Designing a minibinder against plasmid stabilization protein

The target is plasmid stabilization protein: MAQRNVIWTKTADLQFVGVLEYWVNRNKSNTYSLKLLELVKDRTSQIALTPYIYKSTDFKDYRVSILGNYSIYYKITDSQITITAFWDNRQDPKKLLQILKRNNL

The starting minibinder is: MKNRIKKVKFIYVLRGYPGKSEIDEIVEKYADKIDPTVQDVFDFAEKYKGKLKSAEEAAKEFIKEFKKQ

A model of the two together, with the target as the first chain:
């Protein structure tokens, strides 16, 4: 079991939901989005257990875990992991920085 | 509002339980009446892992916890 609680910012939740919706609409099927839900559940559980094994960022206490074409940005505190962004790696990284700064990263 | 993602979240919760033939009907009826976050879905799946007997029982509990506020 994870030692830290996992929470998501509103922005990160909406980003992930948007990706799930994209695939349902594109594929006319739930299959990939159900798989992605399971992959993200498993990865965020791993992040909570071993938060420091994934890549560091330029911001103290923020790290990124790569899952396929997506990056999961998170903040580490004593009691929790906060998922701050769920990002398609092919998008402009300056846009991501703006989003993270707006949401207190 | 597109309700496809609410259906996906609901299906994700129910697929681990027996009674799969009921899932589509339950999801169609109730998906618009709940508003769980992604983490709520994950937390529910862990909390009730191995503890509920059917998709119908899981649906009742999930709806109870996440009925729109």
């Amino acid at each position: 079991m994870a030692q830290r609680n996992v929470i998501w910012t509103k922005t990160a939740d909406l980003q992930f939901v948007g990706v799930l919706e994209y695939w349902v609409n594109r594929n006319k099927s739930n299959t990939y989005s159900l798989k992605l839900l399971e992959l993200v559940k498993d990865r965020t559980s791993q992040i909570a257990l071993t938060p420091y094994i994934y890549k560091s960022t330029d911001f103290k206490d923020y790290r990124v875990s790569i899952l396929g074409n997506y990056s999961i940005y998170y903040k580490i505190t004593d009691s929790q992991i906060t998922i701050t962004a769920f990002w398609d790696n092919r998008q402009d990284p300056k846009k991501l920085l703006q989003i993270l700064k707006r949401n207190n990263l | 509002m597109k309700n496809r993602i609410k259906k996906v979240k609901f299906i994700y919760v129910l697929r681990g339980y027996p009674g799969k033939s009921e899932i589509d009907e339950i999801v169609e009826k109730y998906a618009d009446k709940i508003d769980p976050t992604v983490q709520d879905v994950f937390d529910f799946a862990e909390k009730y892992k191995g503890k509920l007997k059917s998709a119908e029982e899981a649906a009742k509990e999930f709806i109870k916890e996440f009925k729109k506020q």

All structures and binding changes described here are computational predictions, not experimental observations.

The first round tries Ile5→Trp in binder helix 1, and predicted binding is about the same. Isoleucine rests against target Leu20 and Glu21. Tryptophan gives up Leu20, reaches target Val17 and Val24, and hydrogen-bonds to Glu21, an apparently even trade. The starting design remains the parent sequence.

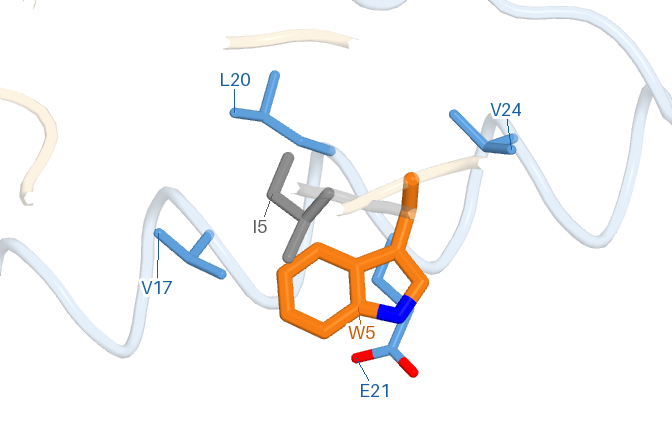
Ile5→Trp, with the old side chain gray, the new one orange, and target Val17, Leu20, Glu21 and Val24 blue. Each close-up shows one of several predicted models, with close polar atoms joined by dashes; the discussion ignores those that don't recur across predictions.

Gln39→Tyr, in binder helix 3, is disfavored by the calculation. Glutamine touches target Val6 and Trp8 and hydrogen-bonds to Trp8. Tyrosine meets target Val6 and Ile7 instead, suggesting that its ring cannot replace the amide at Trp8. Elsewhere, binder Val38 gains contact with target Asp13, while binder Tyr12 loses target Lys41.

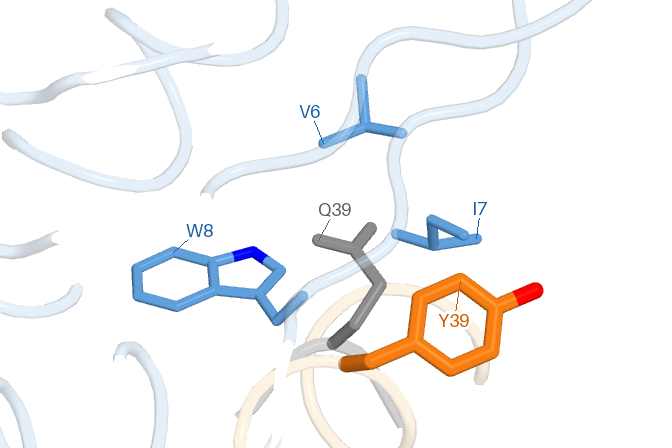
Gln39→Tyr beside target Val6, Ile7 and Trp8.

With Glu25→Lys in binder helix 2, predicted affinity is higher. Neither side chain has a consistent target partner, so direct contacts do not explain the gain, though the charge reversal could alter electrostatics within the binder or at longer range. Lys25 joins the parent sequence.

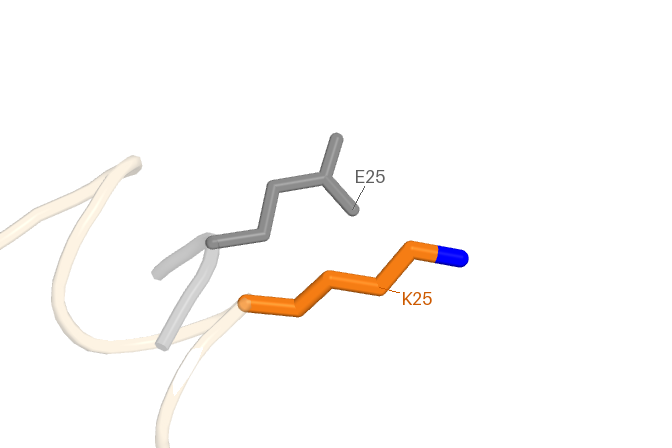
Glu25→Lys, with no target residue near enough to draw.

Gln39→Val is predicted to be very harmful. The parent's glutamine lies against target Trp8, whereas the variant cannot be placed reliably on the target. A short, beta-branched side chain may lack the reach and suit the helix less well.

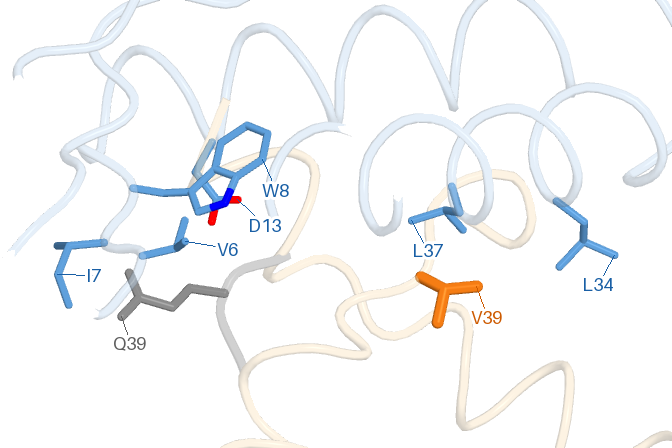
Gln39→Val overlaid on the earlier pose, near target Val6, Ile7, Trp8 and Asp13.

Phe42→Ile, also in binder helix 3, makes predicted binding far weaker. The phenyl ring sits against target Leu37, Val40 and Lys41, and with isoleucine no dependable binding arrangement emerges. Hydrophobic character alone seems insufficient here.

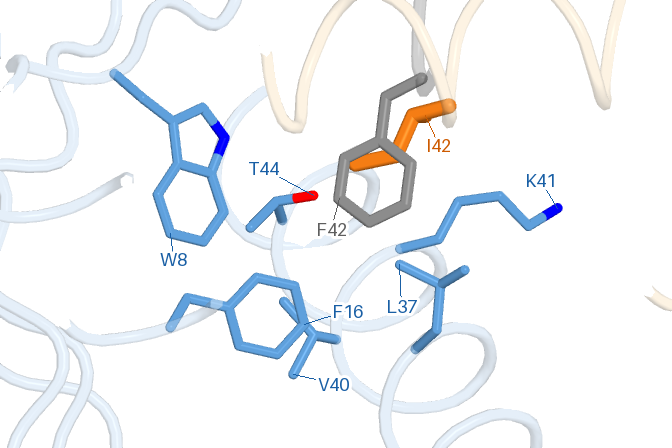
Phe42→Ile among target Trp8, Phe16, Leu37, Val40 and Lys41.

The next round, Gln39→Met, is inferior by the score. Contact shifts from target Trp8 to Ile7. Methionine has roughly glutamine's length but no amide, so the polar tip probably matters as well as the reach. The binder keeps Gln39.

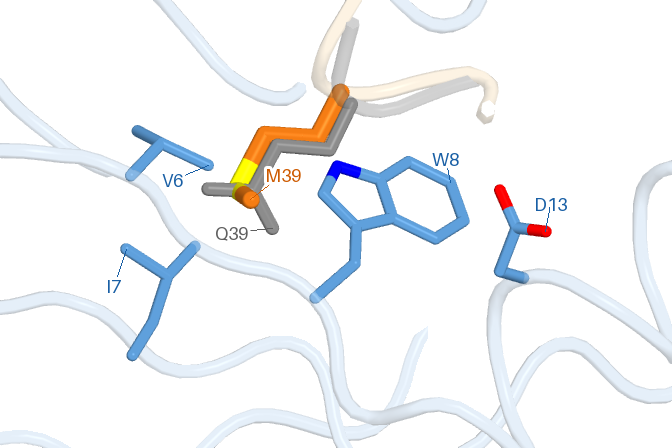
Gln39→Met beside target Val6, Ile7, Trp8 and Asp13.

Phe42→Asn is strongly disfavored by the calculation. A small amide replaces the ring that covers target Leu37, Val40 and Lys41, and the binder's placement becomes uncertain. Asparagine is probably too short and polar for this largely nonpolar patch.

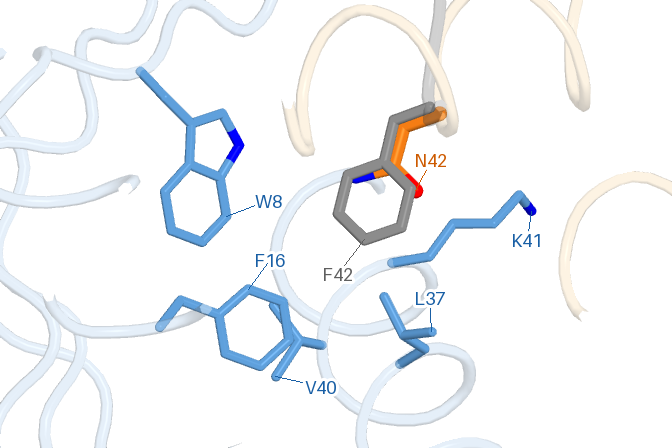
Phe42→Asn with target Trp8, Phe16, Leu37, Val40 and Lys41.

For Phe42→Leu, predicted affinity is lower. Leucine retains target Lys41 but loses Leu37 and Val40, which suggests that a branched aliphatic group cannot span the same surface as the flat ring.

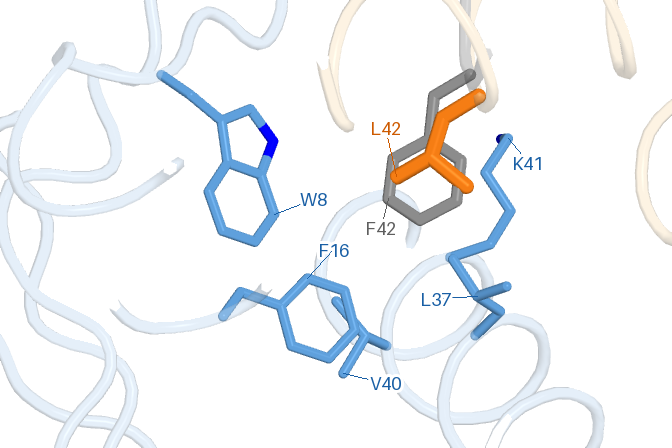
Phe42→Leu near target Trp8, Phe16, Leu37, Val40 and Lys41.

Lys9→Asp, in binder helix 1, is far inferior by the score. Lysine only grazes target Val17, yet the variant has no trustworthy bound position. So small a contact hardly explains the loss. A carboxylate close to the backbone may be costly beside a hydrophobic surface, and aspartate is also a poor helix former.

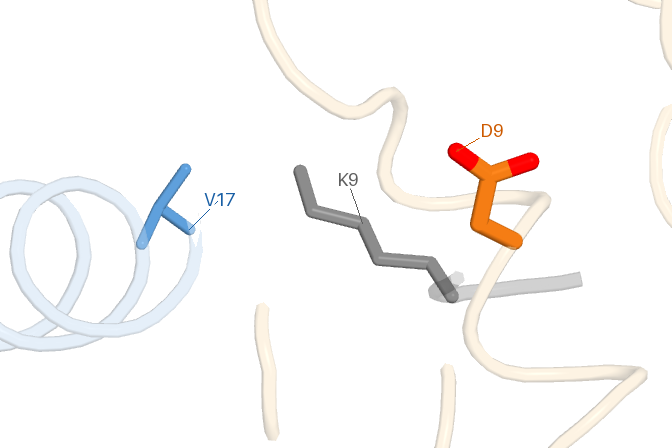
Lys9→Asp beside target Val17.

Phe42→Gln gives much weaker predicted binding. Glutamine keeps target Lys41 and touches and hydrogen-bonds to target Trp8, but the ring's contacts with Leu37 and Val40 disappear. The new bond apparently cannot repay the lost nonpolar burial, and Phe42 stays.

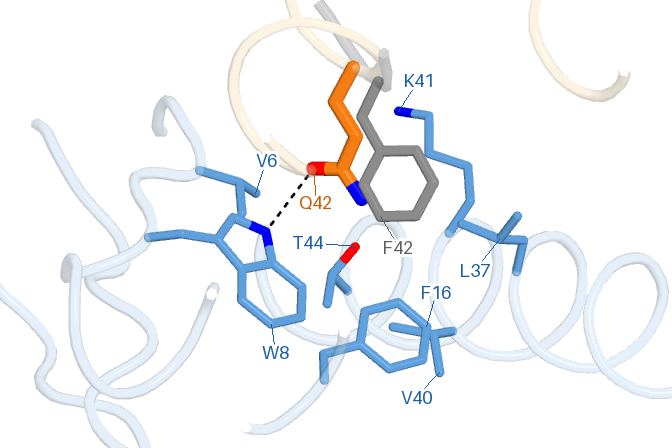
Phe42→Gln among target Trp8, Phe16, Leu37, Val40 and Lys41.

Gly16→Ala, in binder helix 1, is predicted to be helpful. Neither residue makes lasting contact with the target, but two hydrogen bonds to the target backbone appear elsewhere, from binder Arg15 to Leu34 and from binder Gln39 to Val6. Alanine favors helices more than glycine does and may steady the binding face. Ala16 is carried forward with Lys25.

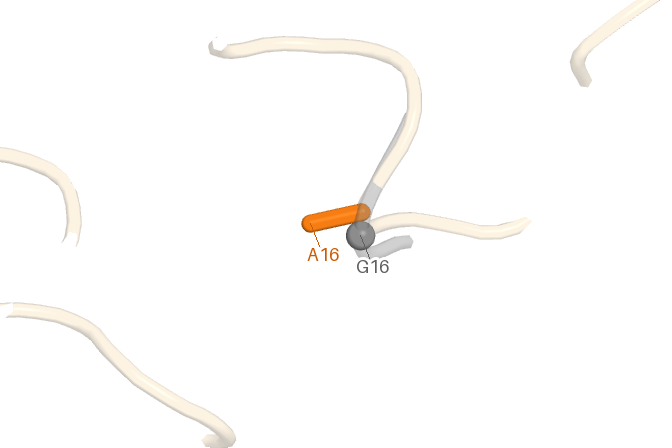
Gly16→Ala, with no target residue close enough to show.

Pro36→Val, in a binder loop, lowers predicted affinity. The position has no consistent target partner before or after, so contacts offer no explanation. Proline's rigidity may help set the loop leading into helix 3, and it is retained.

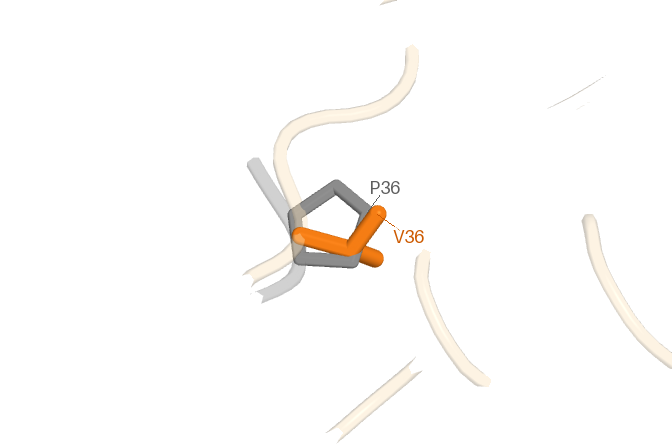
Pro36→Val, with no target residue within drawing range.

Lys9→Leu is favored by the calculation. Where lysine merely brushes target Val17, leucine settles against target Leu37, plausibly extending the hydrophobic interface. Binder Met1 also gains contact with target Val17, and binder Glu46 with target Lys41, its salt-bridge partner. The parent sequence now includes Leu9.

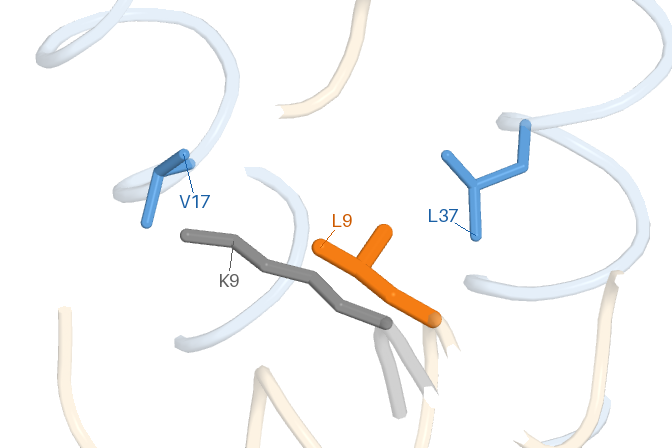
Lys9→Leu with target Val17 and Leu37.

Ala45→Tyr, in binder helix 3, is predicted to be harmless but no improvement. Both residues touch target Lys41, and the ring finds no further partner, while binder Glu46 loses its packing against that lysine. One contact seems to displace another, and Ala45 stays.

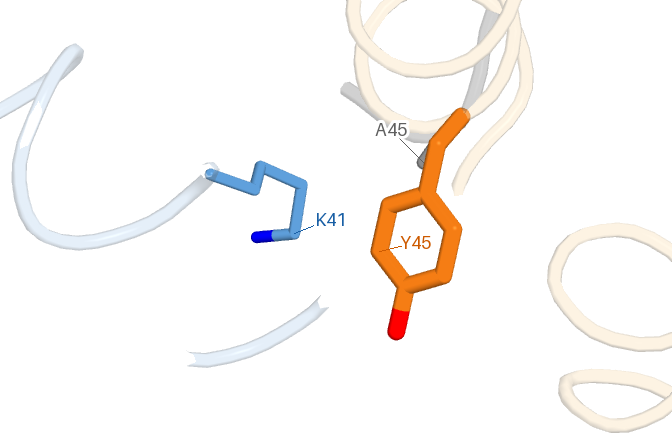
Ala45→Tyr beside target Lys41.

After Val38→Ile in binder helix 3, predicted affinity is essentially unchanged. Valine touches target Phe16. Isoleucine keeps that contact, adds target Trp8, Asp13 and Val17, and makes a backbone hydrogen bond to Asp13. There appears to be room for it, but the extra contacts bring no clear benefit and the mutation is not kept.

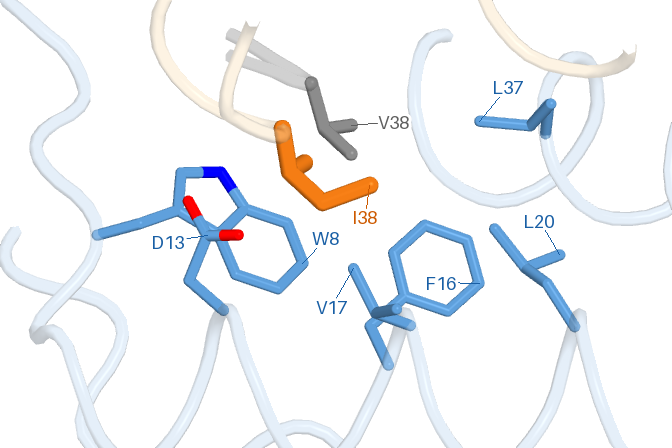
Val38→Ile among target Trp8, Asp13, Phe16 and Val17.

Another round tries Phe42→Leu, now on the parent sequence carrying Leu9 and Ala16, and predicted binding is far weaker. Leucine touches target Trp8 and Lys41 but again misses Leu37 and Val40. Binder Glu46 also loses both its packing and its salt bridge with target Lys41, which may explain the larger penalty this time.

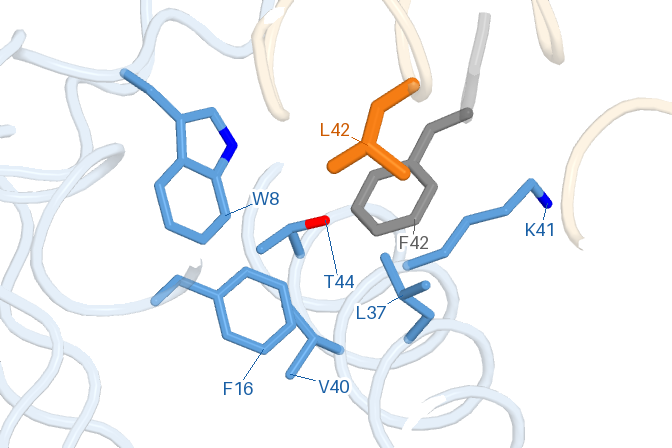
Phe42→Leu with target Trp8, Phe16, Leu37, Val40, Lys41 and Thr44.

Ile5→Val is about level with the parent sequence by the score. Isoleucine now touches target Val17, Leu20 and Glu21, while the shorter valine reaches only Glu21. Together with the tryptophan result, this suggests that the exact packing here matters little. Ile5 is retained.

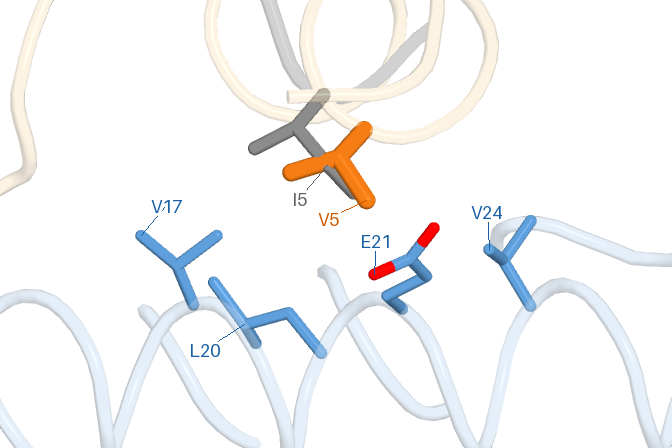
Ile5→Val near target Val17, Leu20, Glu21 and Val24.

The best design carries Lys9→Leu/Gly16→Ala/Glu25→Lys. It is far superior to the start by the score, and its interface is predicted with confidence. Its sequence is: MKNRIKKVLFIYVLRAYPGKSEIDKIVEKYADKIDPTVQDVFDFAEKYKGKLKSAEEAAKEFIKEFKKQ

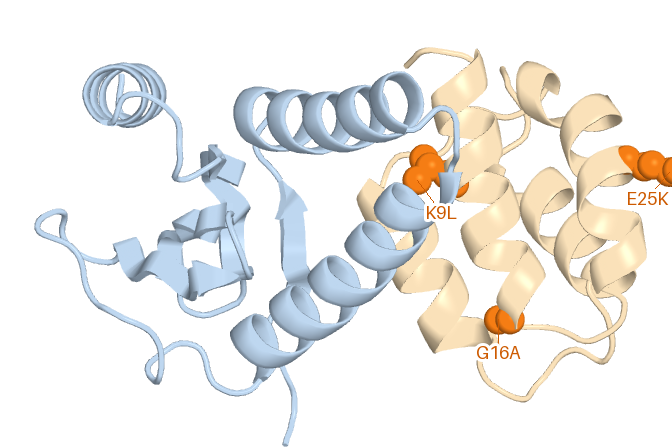
The final complex, with the target pale blue, the binder pale orange and the Lys9→Leu/Gly16→Ala/Glu25→Lys side chains as orange spheres.

The predictions favor a binder whose helices 1 and 3 cover the hydrophobic surface around target Leu34, Leu37 and Val40. Binder position 42 calls for phenylalanine, whose ring spans target Leu37, Val40 and Lys41. Every aliphatic or polar replacement tried is disfavored, and other aromatics are untested. Position 39 prefers glutamine against target Trp8 over tyrosine, methionine or valine. Position 9 does best with nonpolar leucine against target Leu37, and aspartate there should be avoided.

In the final model, binder Val8, Ile11, Tyr12 and Arg15 surround target Leu34, Tyr12 hydrogen-bonds to target Glu38, and binder Glu46 forms a salt bridge with target Lys41, although no mutation tests these positions directly. Binder positions 5, 38 and 45 accept larger side chains without predicted gain. Away from the interface, the calculation favors helix-forming Ala16, positively charged Lys25 and the loop's Pro36. It does not reliably reward added contacts, and it strongly disfavors trading the packing of Phe42 for a new hydrogen bond.